Scientist: What is the target?

Colleague: An FkbM methyltransferase domain-containing protein from Alphaproteobacteria. The site is a helix and neighbouring strand, with adjoining loops.

Scientist: The target sequence is: MIIKALQKLKSFGFEPKNILDIGANKGKWTLEVRKKVFINSQYTLIEAIDYNELEKLTIKYNNITFKNLLLDEKEHIVTWYEKRNTGDSIFKENTGYFDDCKEINRKTTTLDLSFSNNEFFDLIKIDCQGAEISILKGGKSLIEKASIIILEVPFMGEYNKGAPNFYEHIEYMNNIGYRVYDIVELHRIKDILIQIDIIFIKKGHHFESKVDNLIKELGR

The starting binder, a nanobody numbered sequentially along its chain, is: QVQLVESGGGLVQAGGSLRLSCAASGSISGIIAMGWYRQAPGKQRELVAAIISSEETLYADSVKGRFTISRDNAKNTVYLQMNSLKPGDTAVYYCNLIRFLAGSVQRYWGQGTQVTVSS

Predicted complex (target, then binder):
């Protein structure tokens, strides 16, 4: 459970000042974490769809703000598919299922272009259904300043043809100085593990020594 | 730029009433909400009441039934009628305007008006 894992990190002294929720959808993750773990943190939500629910959250909570951004590793123009009456969807293969979709050209941006050099986030969550590595590549400066990153990664499921697999996510996170800390959610469809949520901690973080000490105690 | 001018605060006895007003001037494009927040000493600023662009109203639980927010669109002004005031309502009341511009939420604050409720 993500909440129990975050409460454990809080017990180790993790008190994030700024939290970034990328792929926020209607803000459910932020609301749960704010209510149960980090009520005083500043929350910035990023979502490609301008949901009314996100606007209402910024009105209700002074410590929640929202950016309507389509994040990628670089700025460029992409085709965005917007469904009428059924919600929005991101890119689809041309398969003949676009009869109720509206095509729009949108400009992507990067995390590092979207924030000033003085901005930082202690905790970053990314759930963008296959765009996670691309988003991380666009946010090297912000990622360097973070302590904890949470990713939803594929296991047996694949979001898009050519999207990074499980191994590619783990390899990339290791290469940018993060290690796996915990697996906090398992998403199953018909008993097959499709996706998992993973907490990564920055290598050399003081939480590492606390965890290492607990593991040594277990060997007694 | 958006400028907010508050008025109507003051000292009132418990059970009394006050009416706050906030006039907005400047660019009004992309406004999603106008309303009131309050901050008591040592506490975080909290929502009191807001009107959103669809005319829906939002209230903090602590003020429901006692406070009423309304808007005069011709004057770009919001009003907060505060009835049955309690000492716990003592705070600086800030007018707030929220815009959604260039893909981002932007908040504008008034300078604040003191409301003091004596027991």
């Amino acid at each position: 459970m993500i909440i129990k894992a975050l409460q454990k990190l809080k017990s180790f002294g993790f008190e994030p000042k700024n939290i970034l929720d990328i792929g926020a959808n209607k803000g459910k993750w932020t609301l749960e974490v704010r209510k149960k773990v980090f009520i005083n943190s500043q929350y910035t939500l990023i979502e490609a769809i301008d949901y009314n629910e996100l606007e209402k959250l910024t009105i209700k909570y002074n410590n929640i703000t929202f950016k309507n951004l389509l994040l990628d590793e670089k700025e460029h123009i992409v085709t965005w598919y917007e469904k009428r009456n059924t919600g929005d969807s991101i890119f689809k293969e041309n398969t003949g299922y676009f009869d109720d979709c509206k095509e729009i050209n949108r400009k992507t941006t990067t995390l590092d272009l979207s924030f000033s050099n003085n901005e930082f986030f202690d905790l970053i969550k990314i759930d963008c259904q296959g765009a996670e590595i691309s988003i991380l590549k666009g946010g090297k400066s912000l990622i360097e300043k973070a302590s904890i990153i949470i990713l939803e990664v594929p296991f047996m499921g694949e979001y898009n043809k050519g999207a990074p697999n499980f191994y590619e996510h783990i390899e990339y996170m290791n290469n940018i100085g993060y290690r796996v800390y915990d697996i906090v959610e398992l998403h199953r469809i018909k008993d097959i593990l499709i996706q998992i949520d993973i907490i990564f901690i920055k290598k050399g973080h003081h939480f590492e020594s606390k965890v290492d000490n607990l593991i040594k105690e277990l060997g007694r | 730029q958006v400028q907010l001018v508050e008025s109507g605060g003051g000292l009132v006895q418990a059970g009394g009433s006050l009416r706050l007003s906030c006039a907005a001037s400047g660019s009004i494009s992309g406004i999603i909400a106008m309303g009131w927040y309050r901050q008591a000493p040592g506490k975080q600023r909290e929502l009191v009441a807001a009107i959103i662009s669809s005319e829906e109203t939002l209230y903090a639980d602590s003020v429901k039934g006692r406070f009423t927010i309304s808007r005069d669109n011709a004057k770009n002004t919001v009003y907060l009628q505060m009835n049955s005031l309690k000492p716990g309502d003592t705070a600086v009341y800030y007018c707030n305007l929220i815009r959604f511009l260039a893909g981002s939420v932007q908040r504008y604050w008034g300078q604040g008006t003191q409301v003091t409720v004596s027991s």

Colleague: All structures and changes in binding here are computed, not measured. Every swap is in the binder, and each candidate is built on and compared with the incumbent, the best design so far.

Scientist: Does Ile32→Arg/Ser104→Thr/Val105→Thr bind less well than the starting design?

Colleague: Yes, less well, by prediction. Originally, Ile32 in CDR1 rests against target Glu55, while in CDR3 Val105 pairs backbones with target Phe66 and Ser104 grazes that strand. No reliable pose emerges, so the cause is unclear.

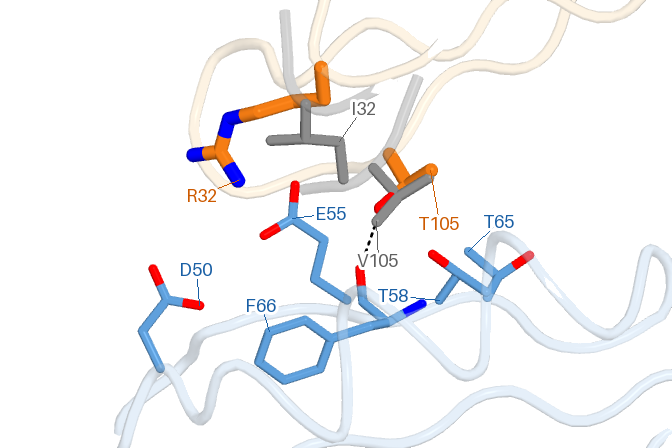
Val105→Thr and Ile32→Arg near target Asp50, Glu55 and Phe66, with old side chains gray, new ones orange and target residues blue. The close-ups each come from a single predicted structure, whose polar contacts are dashed; the discussion ignores those that don't recur across predictions.

Scientist: Would you expect Leu58→Asp/Ser104→Tyr to destabilise the complex?

Colleague: Yes, it is predicted to be far less stable, with no dependable pose. Leu58 in CDR2 lies against target Ile59, a greasy neighbour that probably suits a charged aspartate poorly.

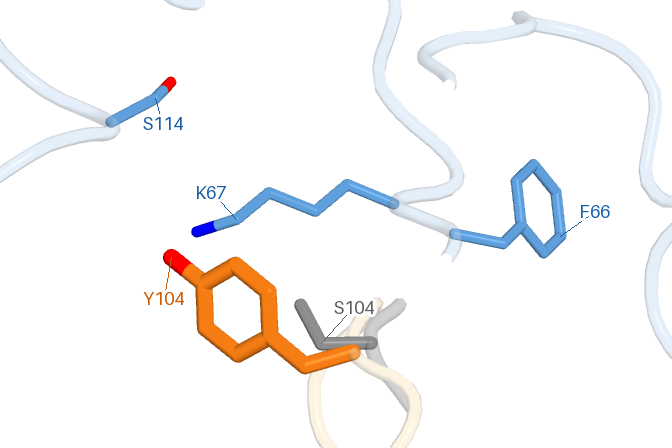
Ser104→Tyr near target Phe66 and Lys67.

Scientist: Does Ile32→Arg/Ile98→Val/Val105→Thr disrupt association?

Colleague: Yes, predicted association weakens. Valine shortens a CDR3 side chain that touches target Ile59, but without a trustworthy pose no single swap can be blamed.

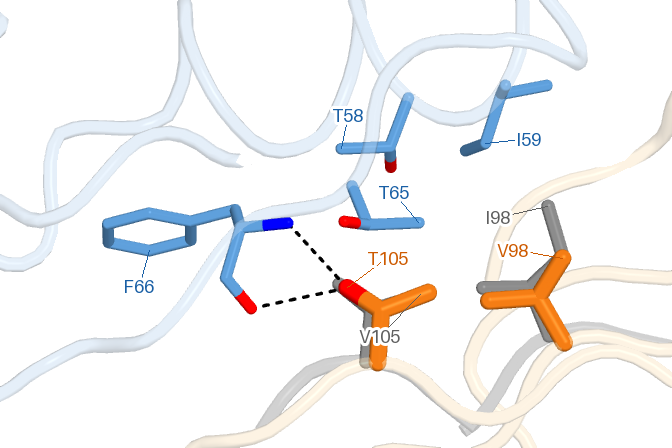
Val105→Thr and Ile98→Val near target Thr58, Ile59 and Phe66.

Scientist: Does Ile32→Leu/Arg107→Ile tend to improve or spoil binding?

Colleague: It is predicted to spoil it badly, leaving the pose uncertain. Arg107 in CDR3 hydrogen-bonds to the backbone of target Thr58, Tyr61 and Ile64, which isoleucine's side chain cannot do.

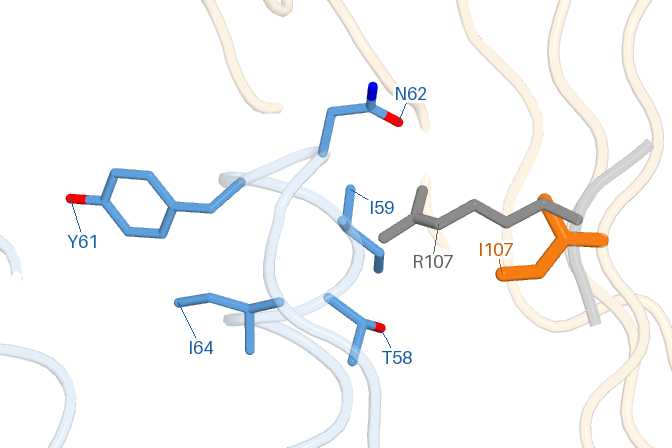
Arg107→Ile laid onto the earlier design's pose, near target Thr58, Tyr61 and Ile64.

Scientist: Does Ala50→Tyr/Glu56→Asp/Phe100→Leu make the binder less effective?

Colleague: Yes, far less in the prediction, with no convincing pose. In CDR2, tyrosine may crowd target Ile59, and aspartate may fall short of Glu56's salt bridge to target Lys56. Leucine also removes a CDR3 ring lying on target Asp50 and Phe66.

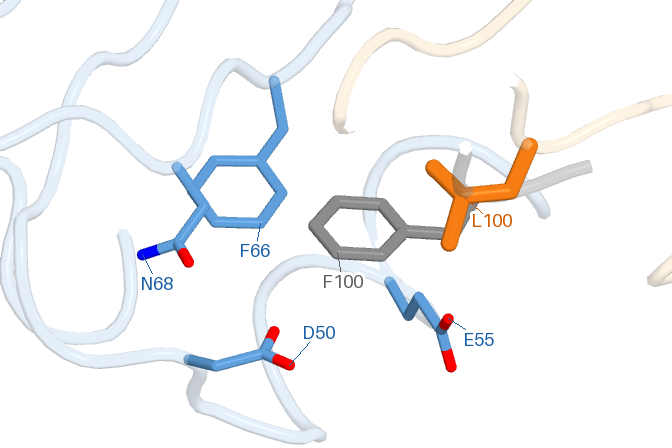
Phe100→Leu near target Asp50 and Phe66.

Scientist: Does Ile52→Lys/Ile98→Val/Val105→Thr bind less well than the incumbent?

Colleague: No, it is predicted to bind better and becomes the incumbent. Lys52 in CDR2 keeps isoleucine's contact with target Ile59 and adds a salt bridge to target Glu55. Thr105 retains the backbone pairing and adds a hydrogen bond to target Phe66's backbone, while Val98 loosens. Those two swaps lost ground alongside Arg32, which suggests Lys52 matters.

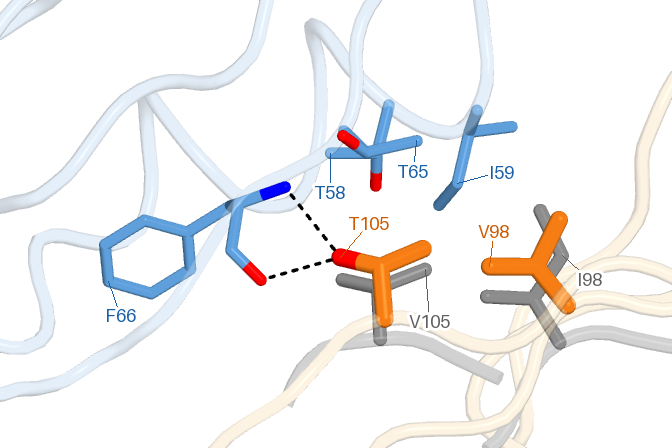
Val105→Thr and Ile98→Val near target Thr58, Ile59, Thr65 and Phe66.

Scientist: Would you expect Ile32→Arg/Leu58→Ile to destabilise the complex?

Colleague: No, it is predicted to be more stable, and both swaps carry forward. Arg32 gives up touching target Ile59 but forms salt bridges with target Asp50 and Glu55, while Ile58 keeps leucine's contact. Charge pairing plausibly helps, though Arg32's earlier showings suggest it depends on the surrounding residues.

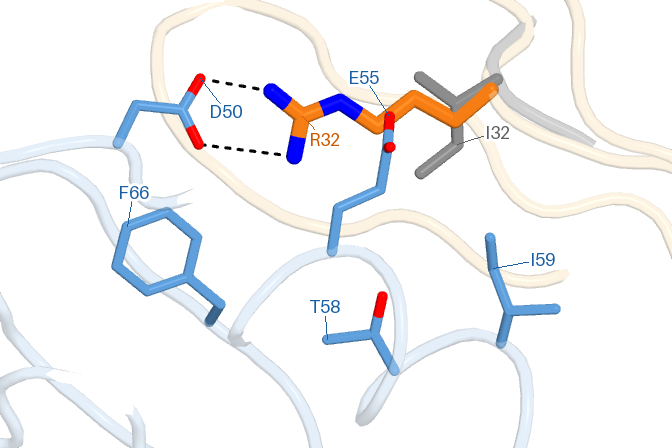
Ile32→Arg near target Asp50 and Glu55.

Scientist: Does Ser104→Ala/Thr105→Pro/Arg107→Tyr disrupt association?

Colleague: Yes, severely, by prediction, and no credible pose remains. Alanine cannot keep Ser104's hydrogen bond to target Lys67, proline lacks the backbone NH for strand pairing, and tyrosine cannot reproduce arginine's several bonds.

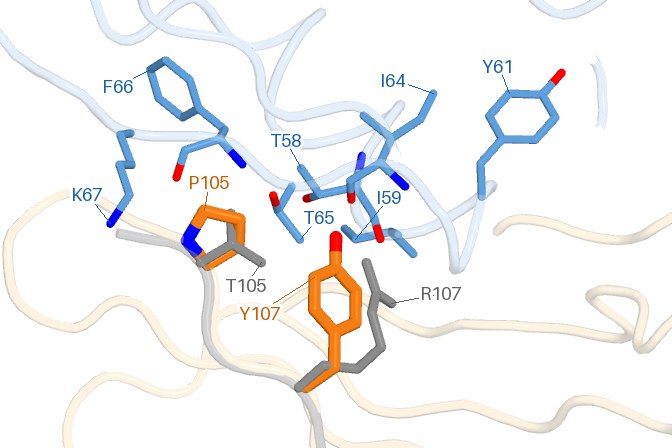
Arg107→Tyr and Thr105→Pro laid onto the earlier design's pose, near target Tyr61, Ile64 and Phe66.

Scientist: Does Met34→Arg/Lys52→Arg/Ile58→Leu improve or spoil binding?

Colleague: Predicted binding suffers greatly. Arg52 still pairs with target Glu55 but sits close to target Lys56, a like charge. Framework Tyr37 loses hydrogen bonds to the backbone of target Lys60 and Asn62. Leu58 still touches target Ile59. Position 34 makes no lasting contact either way, but usually faces the nanobody's core, where arginine could disturb folding.

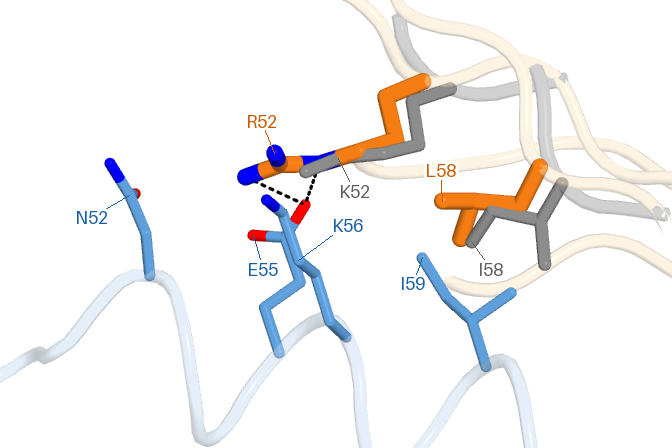
Lys52→Arg and Ile58→Leu near target Glu55, Lys56 and Ile59.

Scientist: Does Phe100→Leu/Ser104→Thr make the binder less effective?

Colleague: No, it is predicted to be about equally effective, so the incumbent stays. Leucine only brushes target Phe66, where the ring sat firmly. Thr104 keeps the hydrogen bond to target Lys67 and adds packing, perhaps compensating.

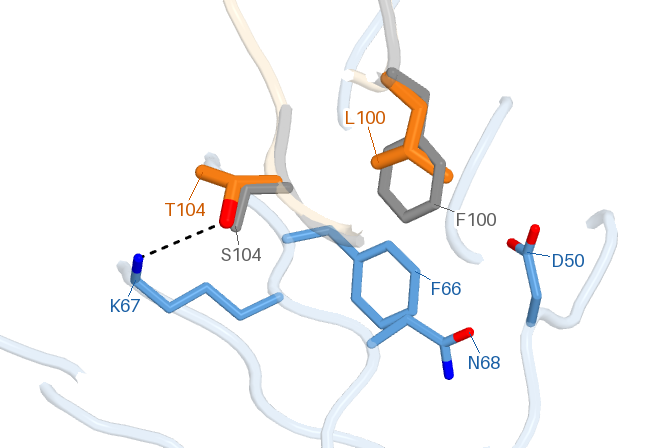
Phe100→Leu and Ser104→Thr near target Phe66 and Lys67.

Scientist: Does Phe100→Tyr/Gly103→Asn/Thr105→Leu bind less well than the incumbent?

Colleague: Yes, predicted binding is weaker. Tyr100 hydrogen-bonds to target Asn68 but leaves target Phe66, and Leu105 forfeits threonine's extra bond to that residue's backbone. Asn103 preserves glycine's backbone pairing with target Asn68. The losses apparently outweigh the new contacts.

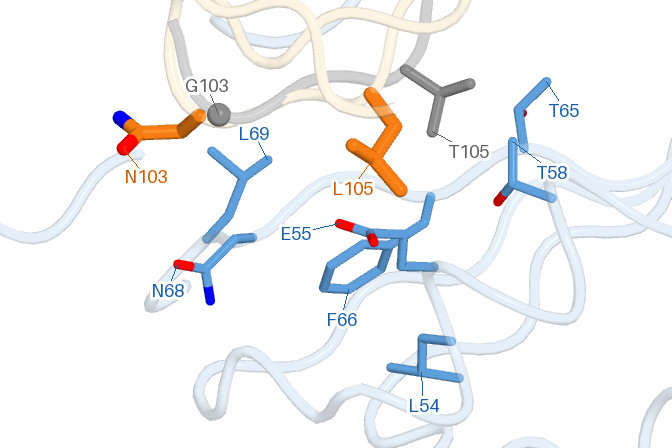
Thr105→Leu and Gly103→Asn near target Thr58, Phe66 and Asn68.

Scientist: Would you expect Ala33→Gly/Thr57→Leu/Ser104→Thr to destabilise the complex?

Colleague: No, it is likely stabilised, and this becomes the incumbent. Gly33 in CDR1 eases off target Ile59, which Val98 now contacts and Ile58 leaves. Thr104 trades a hydrogen bond to target Lys67 for packing, and position 57 in CDR2 stays off the interface. These contacts don't clearly explain the gain.

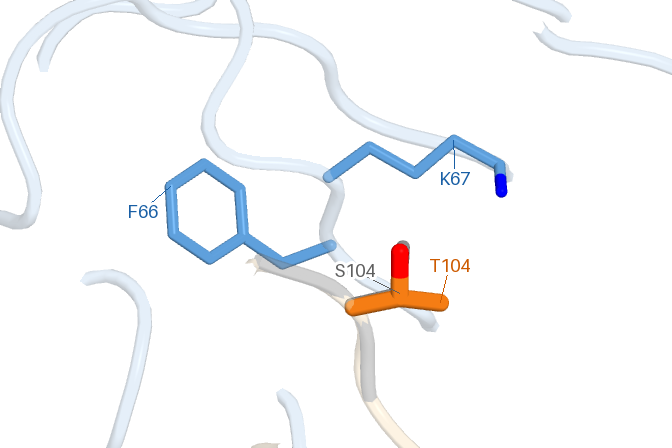
Ser104→Thr near target Phe66 and Lys67.

Scientist: Does Gly33→Gln/Lys52→His/Arg107→Asn disrupt association?

Colleague: Yes, the predicted loss is large and the pose unresolved. Mostly neutral histidine is a poor partner for target Glu55, asparagine probably cannot span Arg107's backbone partners, and glutamine adds bulk beside target Ile59.

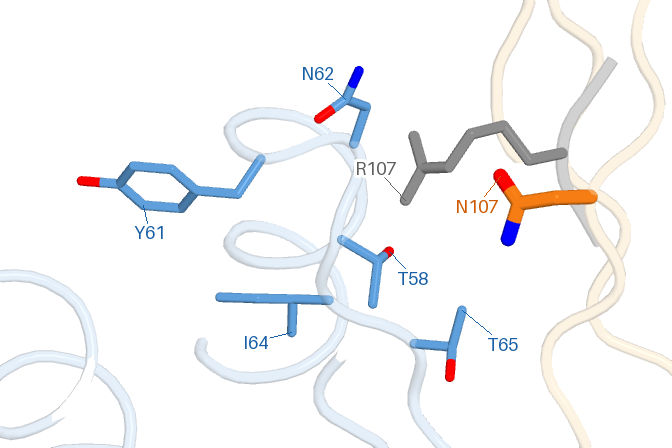
Arg107→Asn near target Thr58, Tyr61, Asn62 and Ile64.

Scientist: Does Gly33→Phe/Phe100→Asn/Thr104→Asp improve or spoil binding?

Colleague: It is expected to spoil it badly. Phe33 presses on target Thr58 and Ile59, and Asp104 gains a salt bridge to target Lys67. But Asn100 abandons target Asp50, Phe66 and Asn68, and Tyr37 again loses two backbone bonds. Bulk at 33 may be shifting the binder.

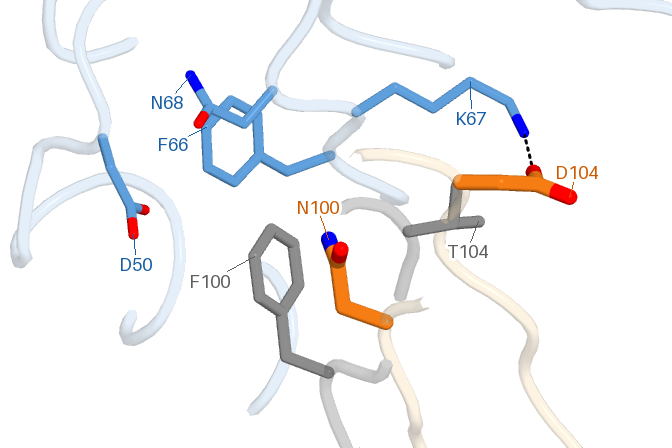
Phe100→Asn and Thr104→Asp near target Phe66, Lys67 and Asn68.

Scientist: Does Lys52→Tyr/Thr105→Phe/Arg107→Trp make the binder less effective?

Colleague: Yes, much less, by prediction, with no settled pose. Rings replace the side chains that pair with target Glu55 and bond to the target's backbone, and their bulk is probably no substitute.

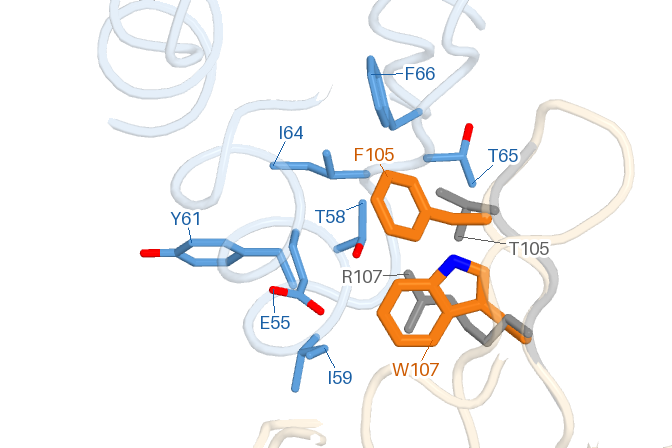
Arg107→Trp and Thr105→Phe laid onto the earlier design's pose, near target Thr58, Tyr61 and Phe66.

Scientist: Does Thr104→Arg/Thr105→Leu/Arg107→Tyr bind less well than the incumbent?

Colleague: Yes, far less well in the prediction, and its placement is uncertain. Arg104 could repel target Lys67, while the other swaps remove the hydroxyl and guanidinium groups that bond to the target's backbone.

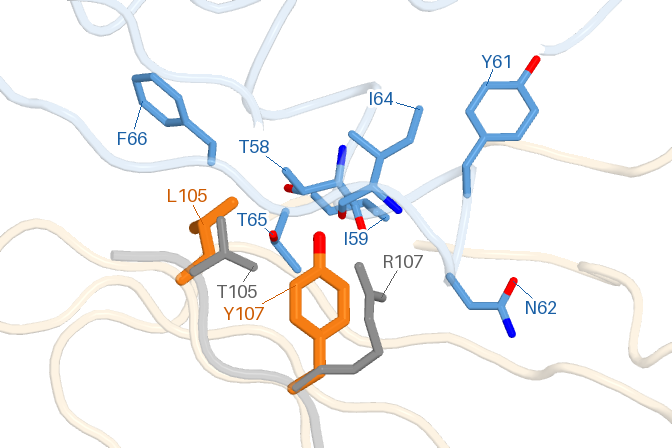
Arg107→Tyr and Thr105→Leu laid onto the earlier design's pose, near target Tyr61, Ile64 and Phe66.

Scientist: Would you expect Phe100→Leu/Ala102→Asp to destabilise the complex?

Colleague: No, stability likely stays about the same, and the incumbent remains. Leu100 lets go of target Asp50 and Asn68 but holds target Phe66, so a ring seems optional. Position 102 in CDR3 makes no consistent contact, and Thr104 gains a hydrogen bond to target Lys67.

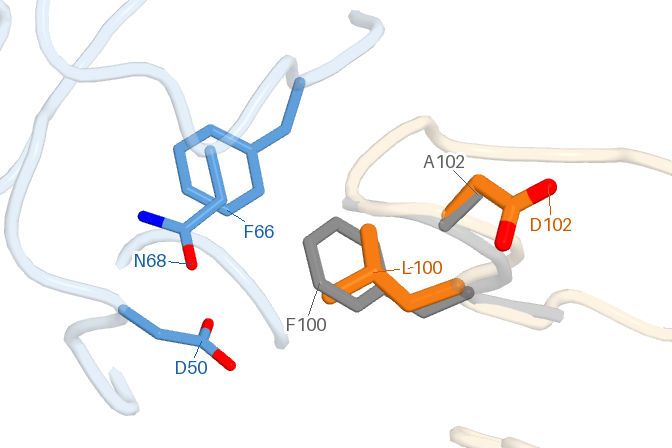
Phe100→Leu and Ala102→Asp near target Asp50, Phe66 and Asn68.

Scientist: Does Ile58→Val/Gly103→Lys/Thr104→Ser disrupt association?

Colleague: No, predicted association is essentially unaffected, so nothing carries forward. Val58 only skims target Lys56, where isoleucine packed, and Ser104 hydrogen-bonds to target Lys67 instead of packing. Lys103 sits near the binder's own positive Arg106 but keeps the backbone bond to target Asn68, which needs no particular side chain.

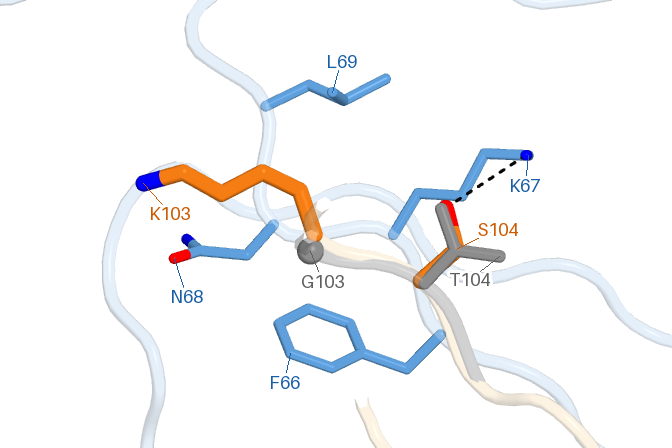
Gly103→Lys and Thr104→Ser near target Lys67 and Asn68.

Scientist: Which design is best overall?

Colleague: The one carrying Ile32→Arg/Ala33→Gly/Ile52→Lys/Thr57→Leu/Leu58→Ile/Ile98→Val/Ser104→Thr/Val105→Thr. It is predicted to bind far better than the start, with a confidently modelled interface.

Its sequence is: QVQLVESGGGLVQAGGSLRLSCAASGSISGIRGMGWYRQAPGKQRELVAAIKSSEELIYADSVKGRFTISRDNAKNTVYLQMNSLKPGDTAVYYCNLVRFLAGTTQRYWGQGTQVTVSS

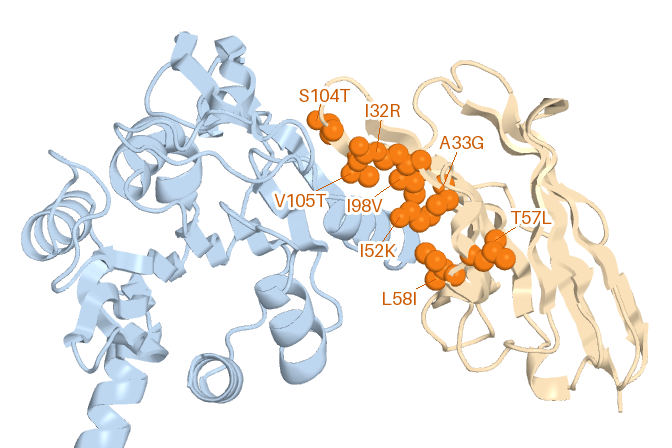
The whole final complex, with the target pale blue, the binder pale orange and side chains that differ from the start as orange spheres.

Scientist: So what does this target want from a binder?

Colleague: The predictions favor charge pairing around its helix: binder Arg32 and Lys52 against target Asp50 and Glu55, and binder Glu56 against target Lys56. Around target Ile59, they favor a small residue at binder position 33 and an aliphatic one at 98.

They also favor bonds to the target's backbone, from binder Tyr37, Thr105 and Arg107, with positions 103 and 105 pairing along the strand. Binder position 100 suits phenylalanine or leucine against target Phe66, and 104 suits serine or threonine beside target Lys67.

Above all, avoid replacing Arg107, since every candidate that does so fares far worse in the predictions. Bulk at 33 or 105, proline at 105 and substitutes for Lys52 also look unfavorable. Because the swaps all come in groups, these preferences remain inferences.